Minibinder variants against dimethyladenosine transferase

The target is dimethyladenosine transferase from Actinomycetota.

Target sequence: MSTPKQDRHVSTSRVIAAPAQEIFEVLADPAKHSIIDGSGSLVGAKGNPPRLFLGAKFGMKMSFHATMRNKVVEFEDGKQIGWRHIGQHVWRYELEPVDGGTKVTETFDWRPSPLPWLLEGQKVPAKNLGSMEKTLERLDTYVTTGNVPES

Starting binder: NKKEKKKRKKIALKLPRFLFNKARKKDVDSPGEIRVYNLALLLILLYGTDASGEQLEEFKDFKNSFSDDEKKEFKKLMKILKKKYKELLQ

Structure prediction before any mutation:
Amino acid sequence: MSTPKQDRHVSTSRVIAAPAQEIFEVLADPAKHSIIDGSGSLVGAKGNPPRLFLGAKFGMKMSFHATMRNKVVEFEDGKQIGWRHIGQHVWRYELEPVDGGTKVTETFDWRPSPLPWLLEGQKVPAKNLGSMEKTLERLDTYVTTGNVPES
Amino acid sequence: NKKEKKKRKKIALKLPRFLFNKARKKDVDSPGEIRVYNLALLLILLYGTDASGEQLEEFKDFKNSFSDDEKKEFKKLMKILKKKYKELLQ
């Protein structure tokens, strides 16, 4: 347990038994984000595009009664998608075909944050790593079984 | 002052909500304005807690990195936040 303080990115990976494009379509569908969200904070939002694209802006309604506005800043169809809100840290998914399916890597990258020490002081990266692991489990369940994961 | 401390905590919960919703409604996307909103968020969080000396130094360092234009925009945003703060006290 000794992640260096100054790396300012954390990642977790999971091999999901599905084609990369099938997984990507879930990640690129804002309506599915609340289904797979492992944090417990994402409620859902209306008025979003039905599919994300580079530069797309979409709302993410949080349990604390604010709608965060995200912008897609990384996008390679079937391979990579990343977005950020005003806090400037990036949520990123990377998809790599492998034996048995697709290796999905989720990254929380706060190198772009103007307030990196605040996130570290409140232990946000560590909490996010746990939520990210749960998100990948929920994504796996949803994609491979069609079932909505249990909370 | 126990009353004052409870009031600060209540505001520390509601002002960030207002700030995030304002940033969304204004379509805040320019680098300078993003920095201004993040400085405002930091100030609200420091107001709502008993800030440490290290946290106050971090605030000063961030503010000192601002251009004159960013400082002007921060003052405008603070005017709006002070008005909202007064509304929340009612």
């Amino acid at each position: 347990m000794s992640t260096p303080k100054q790396d300012r990115h954390v990642s977790t990976s999971r091999v999901i038994a599905a084609p990369a494009q099938e997984i990507f379509e879930v990640l690129a569908d804002p309506a599915k984000h609340s289904i797979i969200d492992g944090s417990g904070s994402l409620v859902g939002a209306k008025g979003n595009p039905p599919r994300l694209f580079l530069g797309a802006k979409f709302g993410m309604k949080m349990s604390f009664h604010a709608t965060m506005r995200n912008k897609v800043v990384e996008f390679e169809d079937g391979k990579q998608i990343g977005w950020r809100h005003i806090g400037q840290h990036v949520w990123r998914y990377e998809l790599e075909p492998v034996d048995g399916g697709t290796k999905v890597t989720e990254t929380f990258d706060w190198r772009p944050s103007p307030l990196p020490w605040l996130l570290e002081g409140q232990k946000v990266p560590a909490k996010n790593l746990g939520s990210m692991e749960k998100t990948l489990e929920r994504l796996d369940t949803y994609v491979t079984t069609g079932n909505v994961p249990e909370s | 002052n126990k009353k004052e401390k409870k009031k600060r905590k209540k505001i520390a919960l509601k002002l960030p909500r207002f700030l995030f919703n304002k940033a969304r409604k204004k379509d805040v996307d320019s680098p300078g304005e993003i920095r201004v909103y993040n400085l405002a968020l930091l100030l609200i969080l420091l107001y709502g807690t008993d800030a440490s000396g290290e946290q106050l130094e971090e605030f000063k360092d961030f503010k000192n990195s601002f251009s004159d234009d960013e400082k002007k925009e921060f003052k405008k945003l603070m005017k709006i936040l002070k008005k909202k703060y007064k509304e929340l006290l009612q």

All structures and binding effects described here are computed predictions, not measurements.

The first design applies N38E to the starting binder, the initial reference. Binder Asn38, in helix 2, hydrogen-bonds to the backbone of target Ile86 and rests against Pro114. Predicted affinity is far lower. No reliable binding mode emerges, probably because glutamate cannot donate a hydrogen bond and brings charge to a largely nonpolar site.

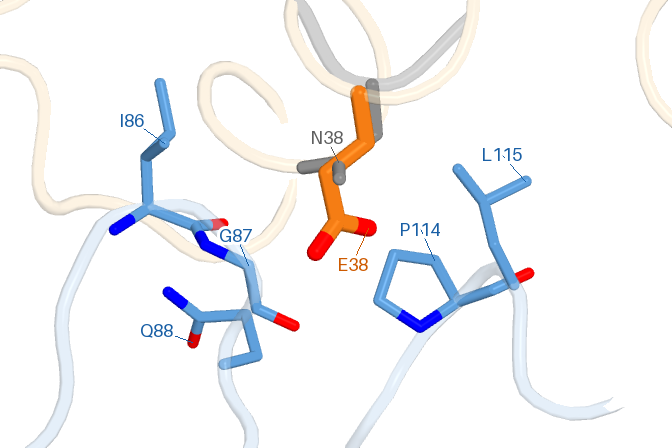
N38E overlaid on the reference pose, with the old side chain gray, the new one orange and target residues, including Ile86 and Pro114, blue. Here and below, any dashes link polar atoms that lie close in one sampled model; only those that persist from model to model count as bonds in the text.

R24A shortens a helix 1 arginine that hydrogen-bonds to the backbone of target Thr67 and lies against Thr67 and Arg69. The modelled interface improves, and this design becomes the reference. Alanine loses the hydrogen bond but still touches both residues. Removing a positive charge beside target Arg69 may outweigh that loss.

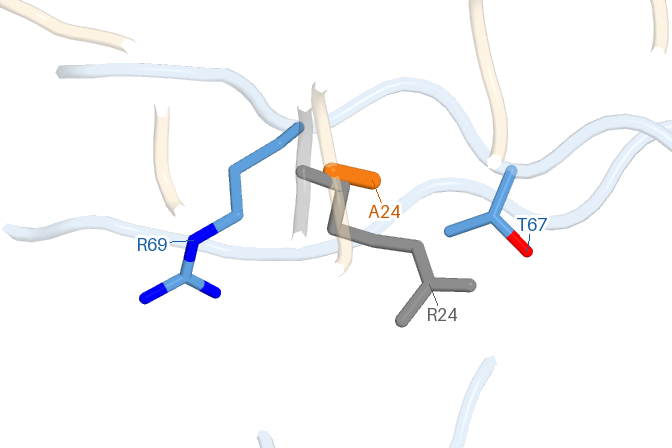
R24A beside target Thr67 and Arg69.

R17K changes a helix 1 arginine that touches target Phe64 and Ala66 and hydrogen-bonds to the Phe64 backbone. The design is predicted to bind more weakly. Lysine meets target His65 instead, and binder Asn21 loses its contacts with target His65 and Ala66. Disturbing this neighbour may matter as much as losing the arginine.

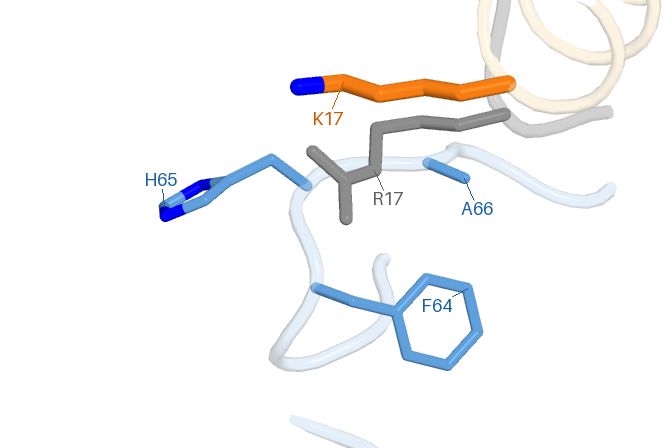
R17K with target Phe64, His65 and Ala66.

F20Y, L45R and Q55M alter all three helices. Binder Phe20 sits against target Met68 and Ile86, binder Leu45 against target Leu118, and binder Gln55 grazes target Trp117. The design ranks far lower, with no dependable placement on the target. A hydroxyl or a charge could spoil either hydrophobic contact, but the effects cannot be separated.

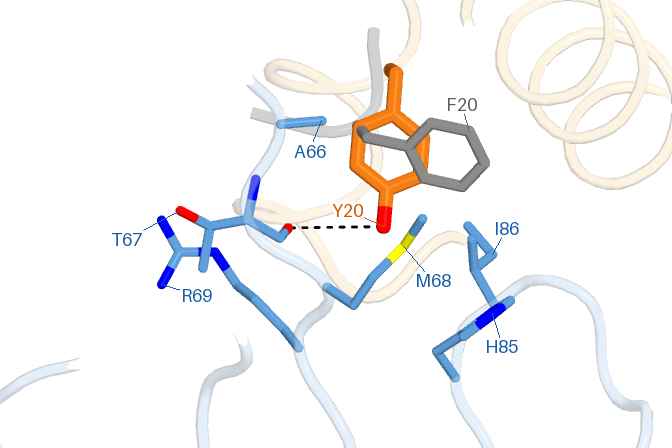
F20Y among target residues including Met68, His85 and Ile86.

G32K and L42A both fall in helix 2, where Gly32 has no lasting target contact and Leu42 touches target Leu115, Trp117 and Leu118. Predicted affinity is much higher, and both mutations join the reference. Binder Lys32 finds no regular partner, while Ala42 keeps target Leu115, and binder Leu46 and Phe59 now reach target Trp117. A smaller residue at 42 may let these surfaces settle together, although neither mutation is tested alone.

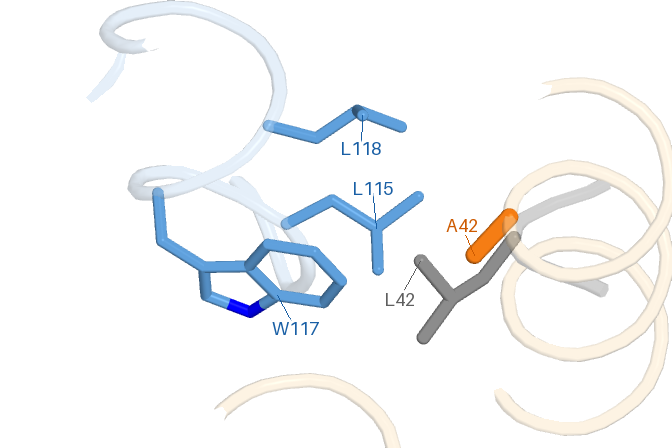
L42A facing target Leu115, Trp117 and Leu118.

The next design combines N21T, D27E and A42S. In the binder, Asn21 hydrogen-bonds to the target backbone at His65 and Thr67, loop residue Asp27 forms salt bridges with target Lys57 and Arg69, and Ala42 touches target Leu115. The modelled interface deteriorates. Thr21 keeps only the Thr67 bond, Glu27 touches Arg69 without either salt bridge, and Ser42 stays on Leu115. These polar contacts seem to need a particular side-chain length as well as the matching chemistry.

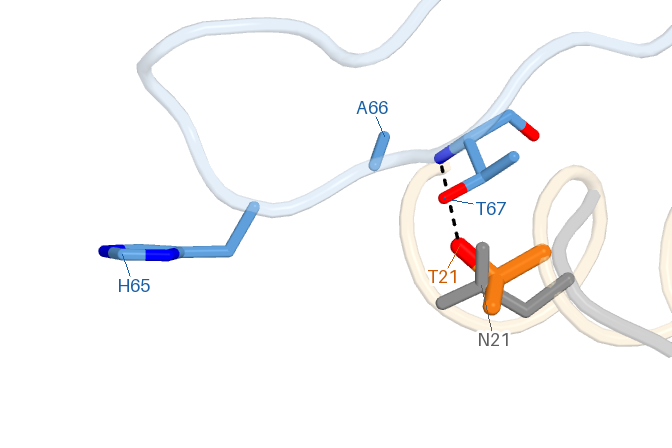
N21T alongside target His65, Ala66 and Thr67.

E58N removes the charge from a helix 3 glutamate lying against target Trp117. Predicted affinity is essentially unchanged, and the reference stays. Asparagine keeps the contact, although binder Phe59 loses its own with that ring. The charge therefore looks dispensable.

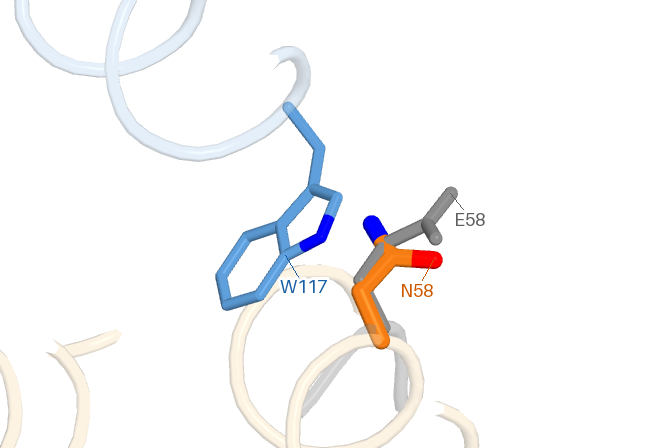
E58N next to target Trp117.

N38Y and Q55G replace the asparagine that bonds to target Ile86 and touches Pro114 and Leu115, and a glutamine now resting on target Trp117. The design is predicted to bind much more weakly. Tyr38 hydrogen-bonds to target Ser113 and the Gly87 backbone, while Gly55 hardly reaches Trp117. The binder shifts, separating its Phe20 from target Ile86, perhaps to accommodate the bulky tyrosine.

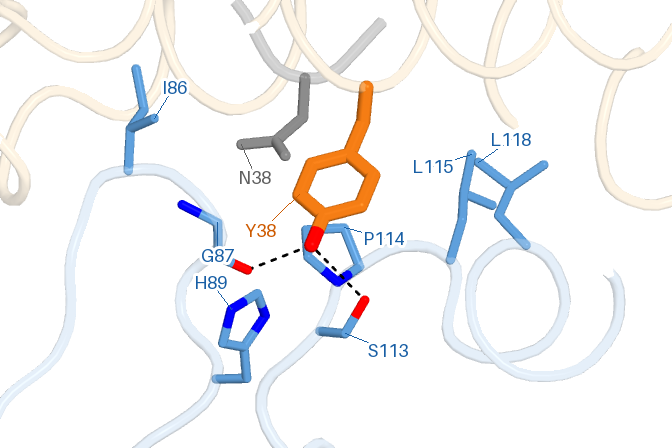
N38Y with target residues including Ile86, Gly87, Ser113 and Pro114.

L46E puts an acid in place of a helix 2 leucine that contacts target Trp117. The design ranks far lower. No credible complex is predicted, and a likely cause is the cost of burying a carboxylate against a hydrophobic target helix.

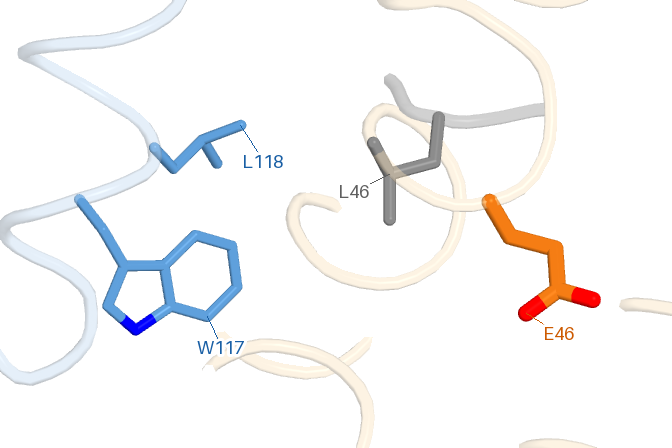
L46E near target Trp117 and Leu118.

Q55F, E58N and F59Y change three helix 3 residues that all lean on target Trp117. Predicted affinity is much lower, and the binder's position becomes uncertain. Since E58N alone is neutral, suspicion falls on the two enlarged side chains, which may crowd the tryptophan.

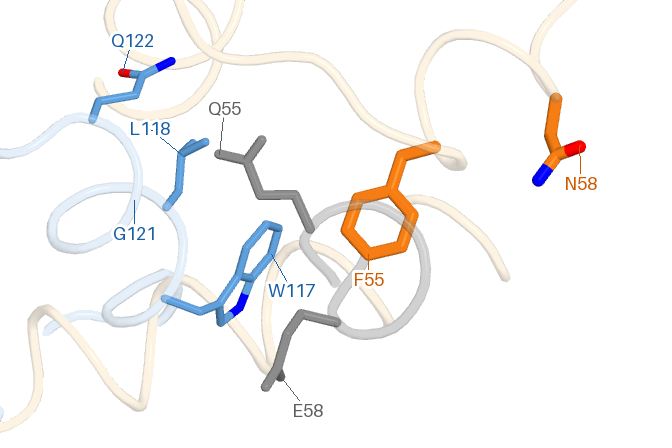
Q55F and E58N overlaid on the reference pose, with target Trp117, Leu118, Gly121 and Gln122.

R17F, I34T and E58F come together. Binder Arg17 touches and hydrogen-bonds to target Phe64, Ile34 in helix 2 meets target Gln88, and Glu58 meets target Trp117. The design ranks far lower. The new aromatic rings may be too bulky, but without a trustworthy complex no single mutation can be blamed.

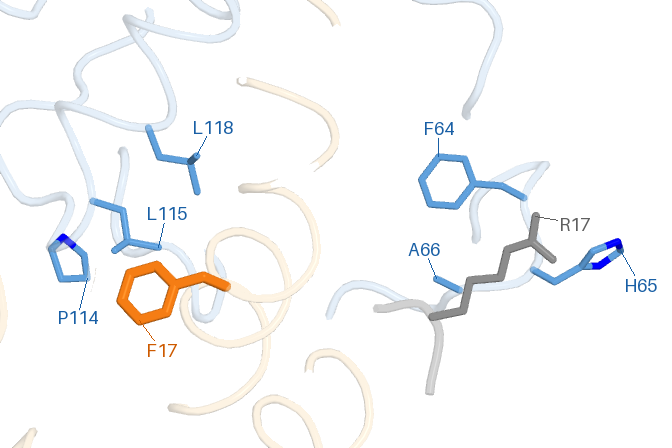
R17F overlaid on the reference pose, with target residues including Phe64, His65 and Ala66.

R17K and I34K place lysines at the binder positions facing target Phe64 and Gln88. The modelled interface deteriorates sharply. Both lysines keep those contacts, but binder Asp27 loses its salt bridge to target Arg69, and binder Ala24 also parts from that arginine. R17K is already unfavourable alone in an earlier design, and extra positive charge at 34 may further unsettle binding near the target's basic strands.

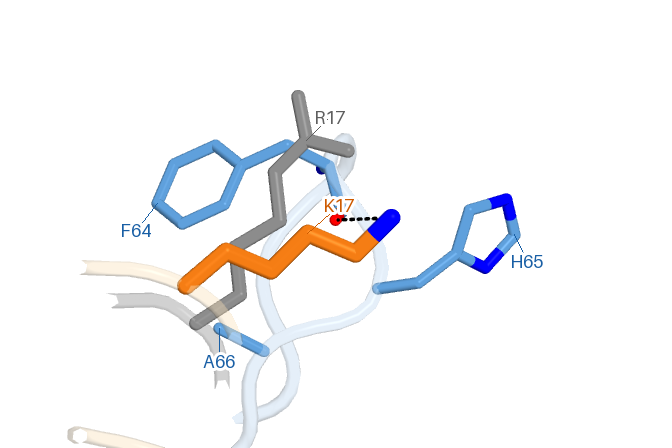
R17K beside target Phe64, His65 and Ala66.

R17A, L45V and E58N each shorten a binder side chain. Arg17 bonds to the backbone of target Phe64, Leu45 only brushes target Leu118 and Gln122, and Glu58 lies on target Trp117. The design is predicted to bind more tightly and becomes the reference. Ala17 makes little contact, Val45 sits against Leu118 and Gln122, and Asn58 keeps Trp117. Binder Asn21 also gains target Ala66, and binder Leu46 gains target Leu118. Closer packing plausibly repays the lost hydrogen bond, though the credit belongs to the set.

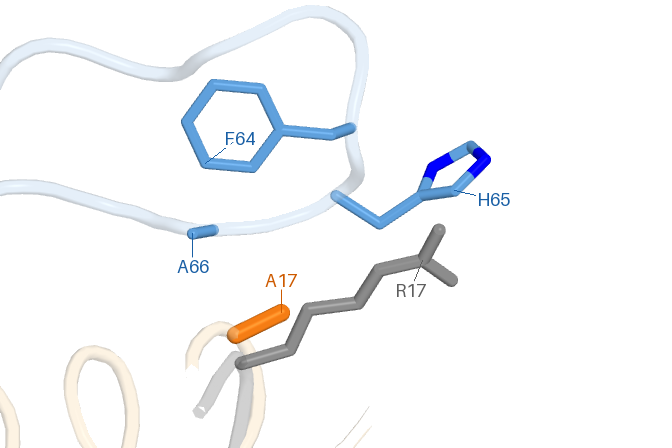
R17A with target Phe64, His65 and Ala66.

N21D and N38A replace two binder asparagines that hydrogen-bond to the target backbone, the first at His65 and Thr67 and the second at Ile86. Predicted affinity is lower. Asp21 only skims the target, and Ala38 still touches target Pro114 and Leu115, but the backbone bonds are gone. Neither new side chain can donate a hydrogen bond, which probably explains the decline.

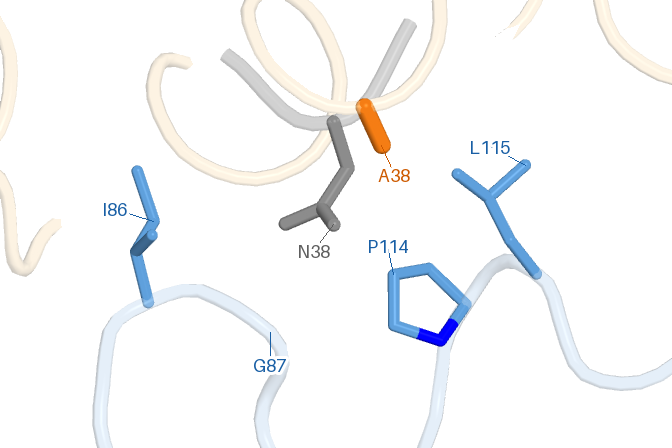
N38A among target Ile86, Gly87, Pro114 and Leu115.

F59W enlarges a helix 3 phenylalanine that is now only in marginal contact with target Trp117. The modelled interface deteriorates greatly. Trp59 finds no stable partner and the binder moves, so that its Phe20 leaves target Ile86 and its Asn21 loses its backbone bonds. The larger ring may alter how the binder's helices sit, with effects reaching helix 1.

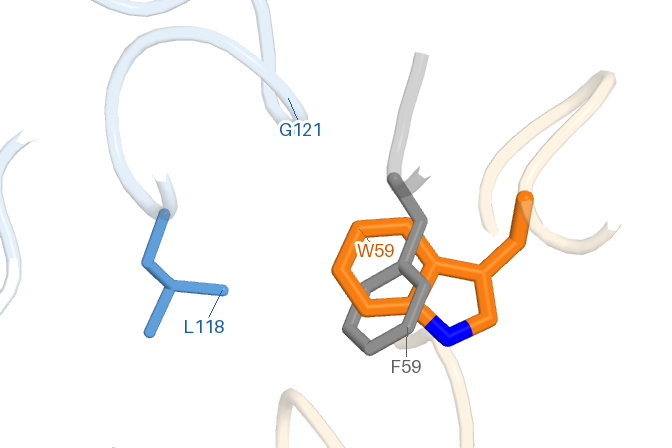
F59W with the reference binder overlaid on the variant's pose, near target Leu118 and Gly121.

N58S trims the helix 3 asparagine resting on target Trp117. The design is predicted to bind more weakly. Serine still touches the ring and binder Gln55 joins it, while binder Ala24 loses target Arg69. These small changes do not clearly explain the result.

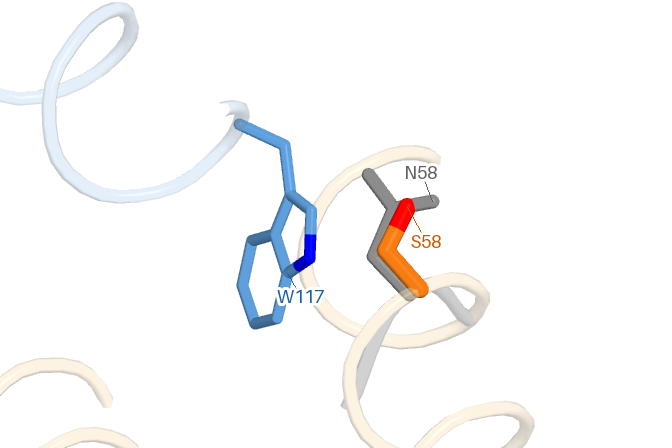
N58S beside target Trp117.

D27A and L46H change the loop aspartate paired with target Lys57 and Arg69, and the leucine lying on target Trp117 and Leu118. The design ranks far lower and yields no convincing bound arrangement. Removing the charge and making a hydrophobic contact more polar could both contribute.

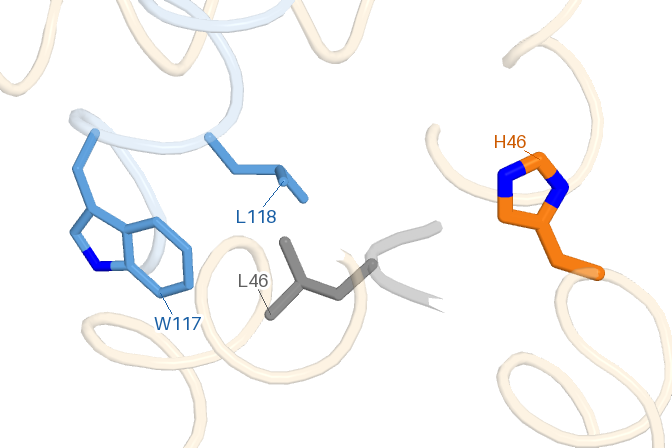
L46H overlaid on the reference pose, with target Trp117 and Leu118.

The best design overall carries R17A, R24A, G32K, L42A, L45V and E58N. It ranks far higher than the starting binder, and its interface is predicted with confidence.

Final binder: NKKEKKKRKKIALKLPAFLFNKAAKKDVDSPKEIRVYNLALALIVLYGTDASGEQLENFKDFKNSFSDDEKKEFKKLMKILKKKYKELLQ

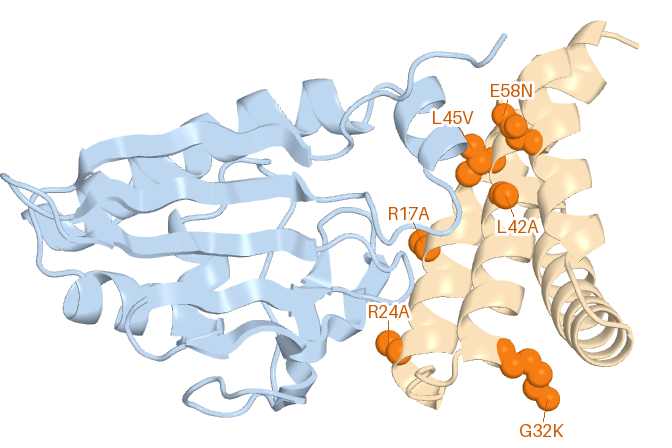
The final complex, with the target pale blue, the binder pale orange and side chains that differ from the start as orange spheres.

The predictions favour a binder with asparagines at 21 and 38, bonding to the target backbone at His65, Thr67 and Ile86. Around these, binder Phe20, Val28 and Tyr37 cover target Ile86, and binder Ile34 meets target Gln88. The target's basic Lys57, Arg69 and Lys71 are matched by binder aspartates at 27 and 29, with alanine preferred to arginine at 24.

Against the target's hydrophobic stretch from Pro114 to Leu118, the favoured binder combination is a small Ala42, nonpolar Val45 and Leu46, and Phe62, with asparagine or glutamate at 58. The predictions argue against an acid at 38 or 46, lysine at 17, serine at 58 and tryptophan at 59. Less directly, the combined mutations also warn against bulk at 38, positive charge at 34 or 45, and even conservative swaps at 21 and 27.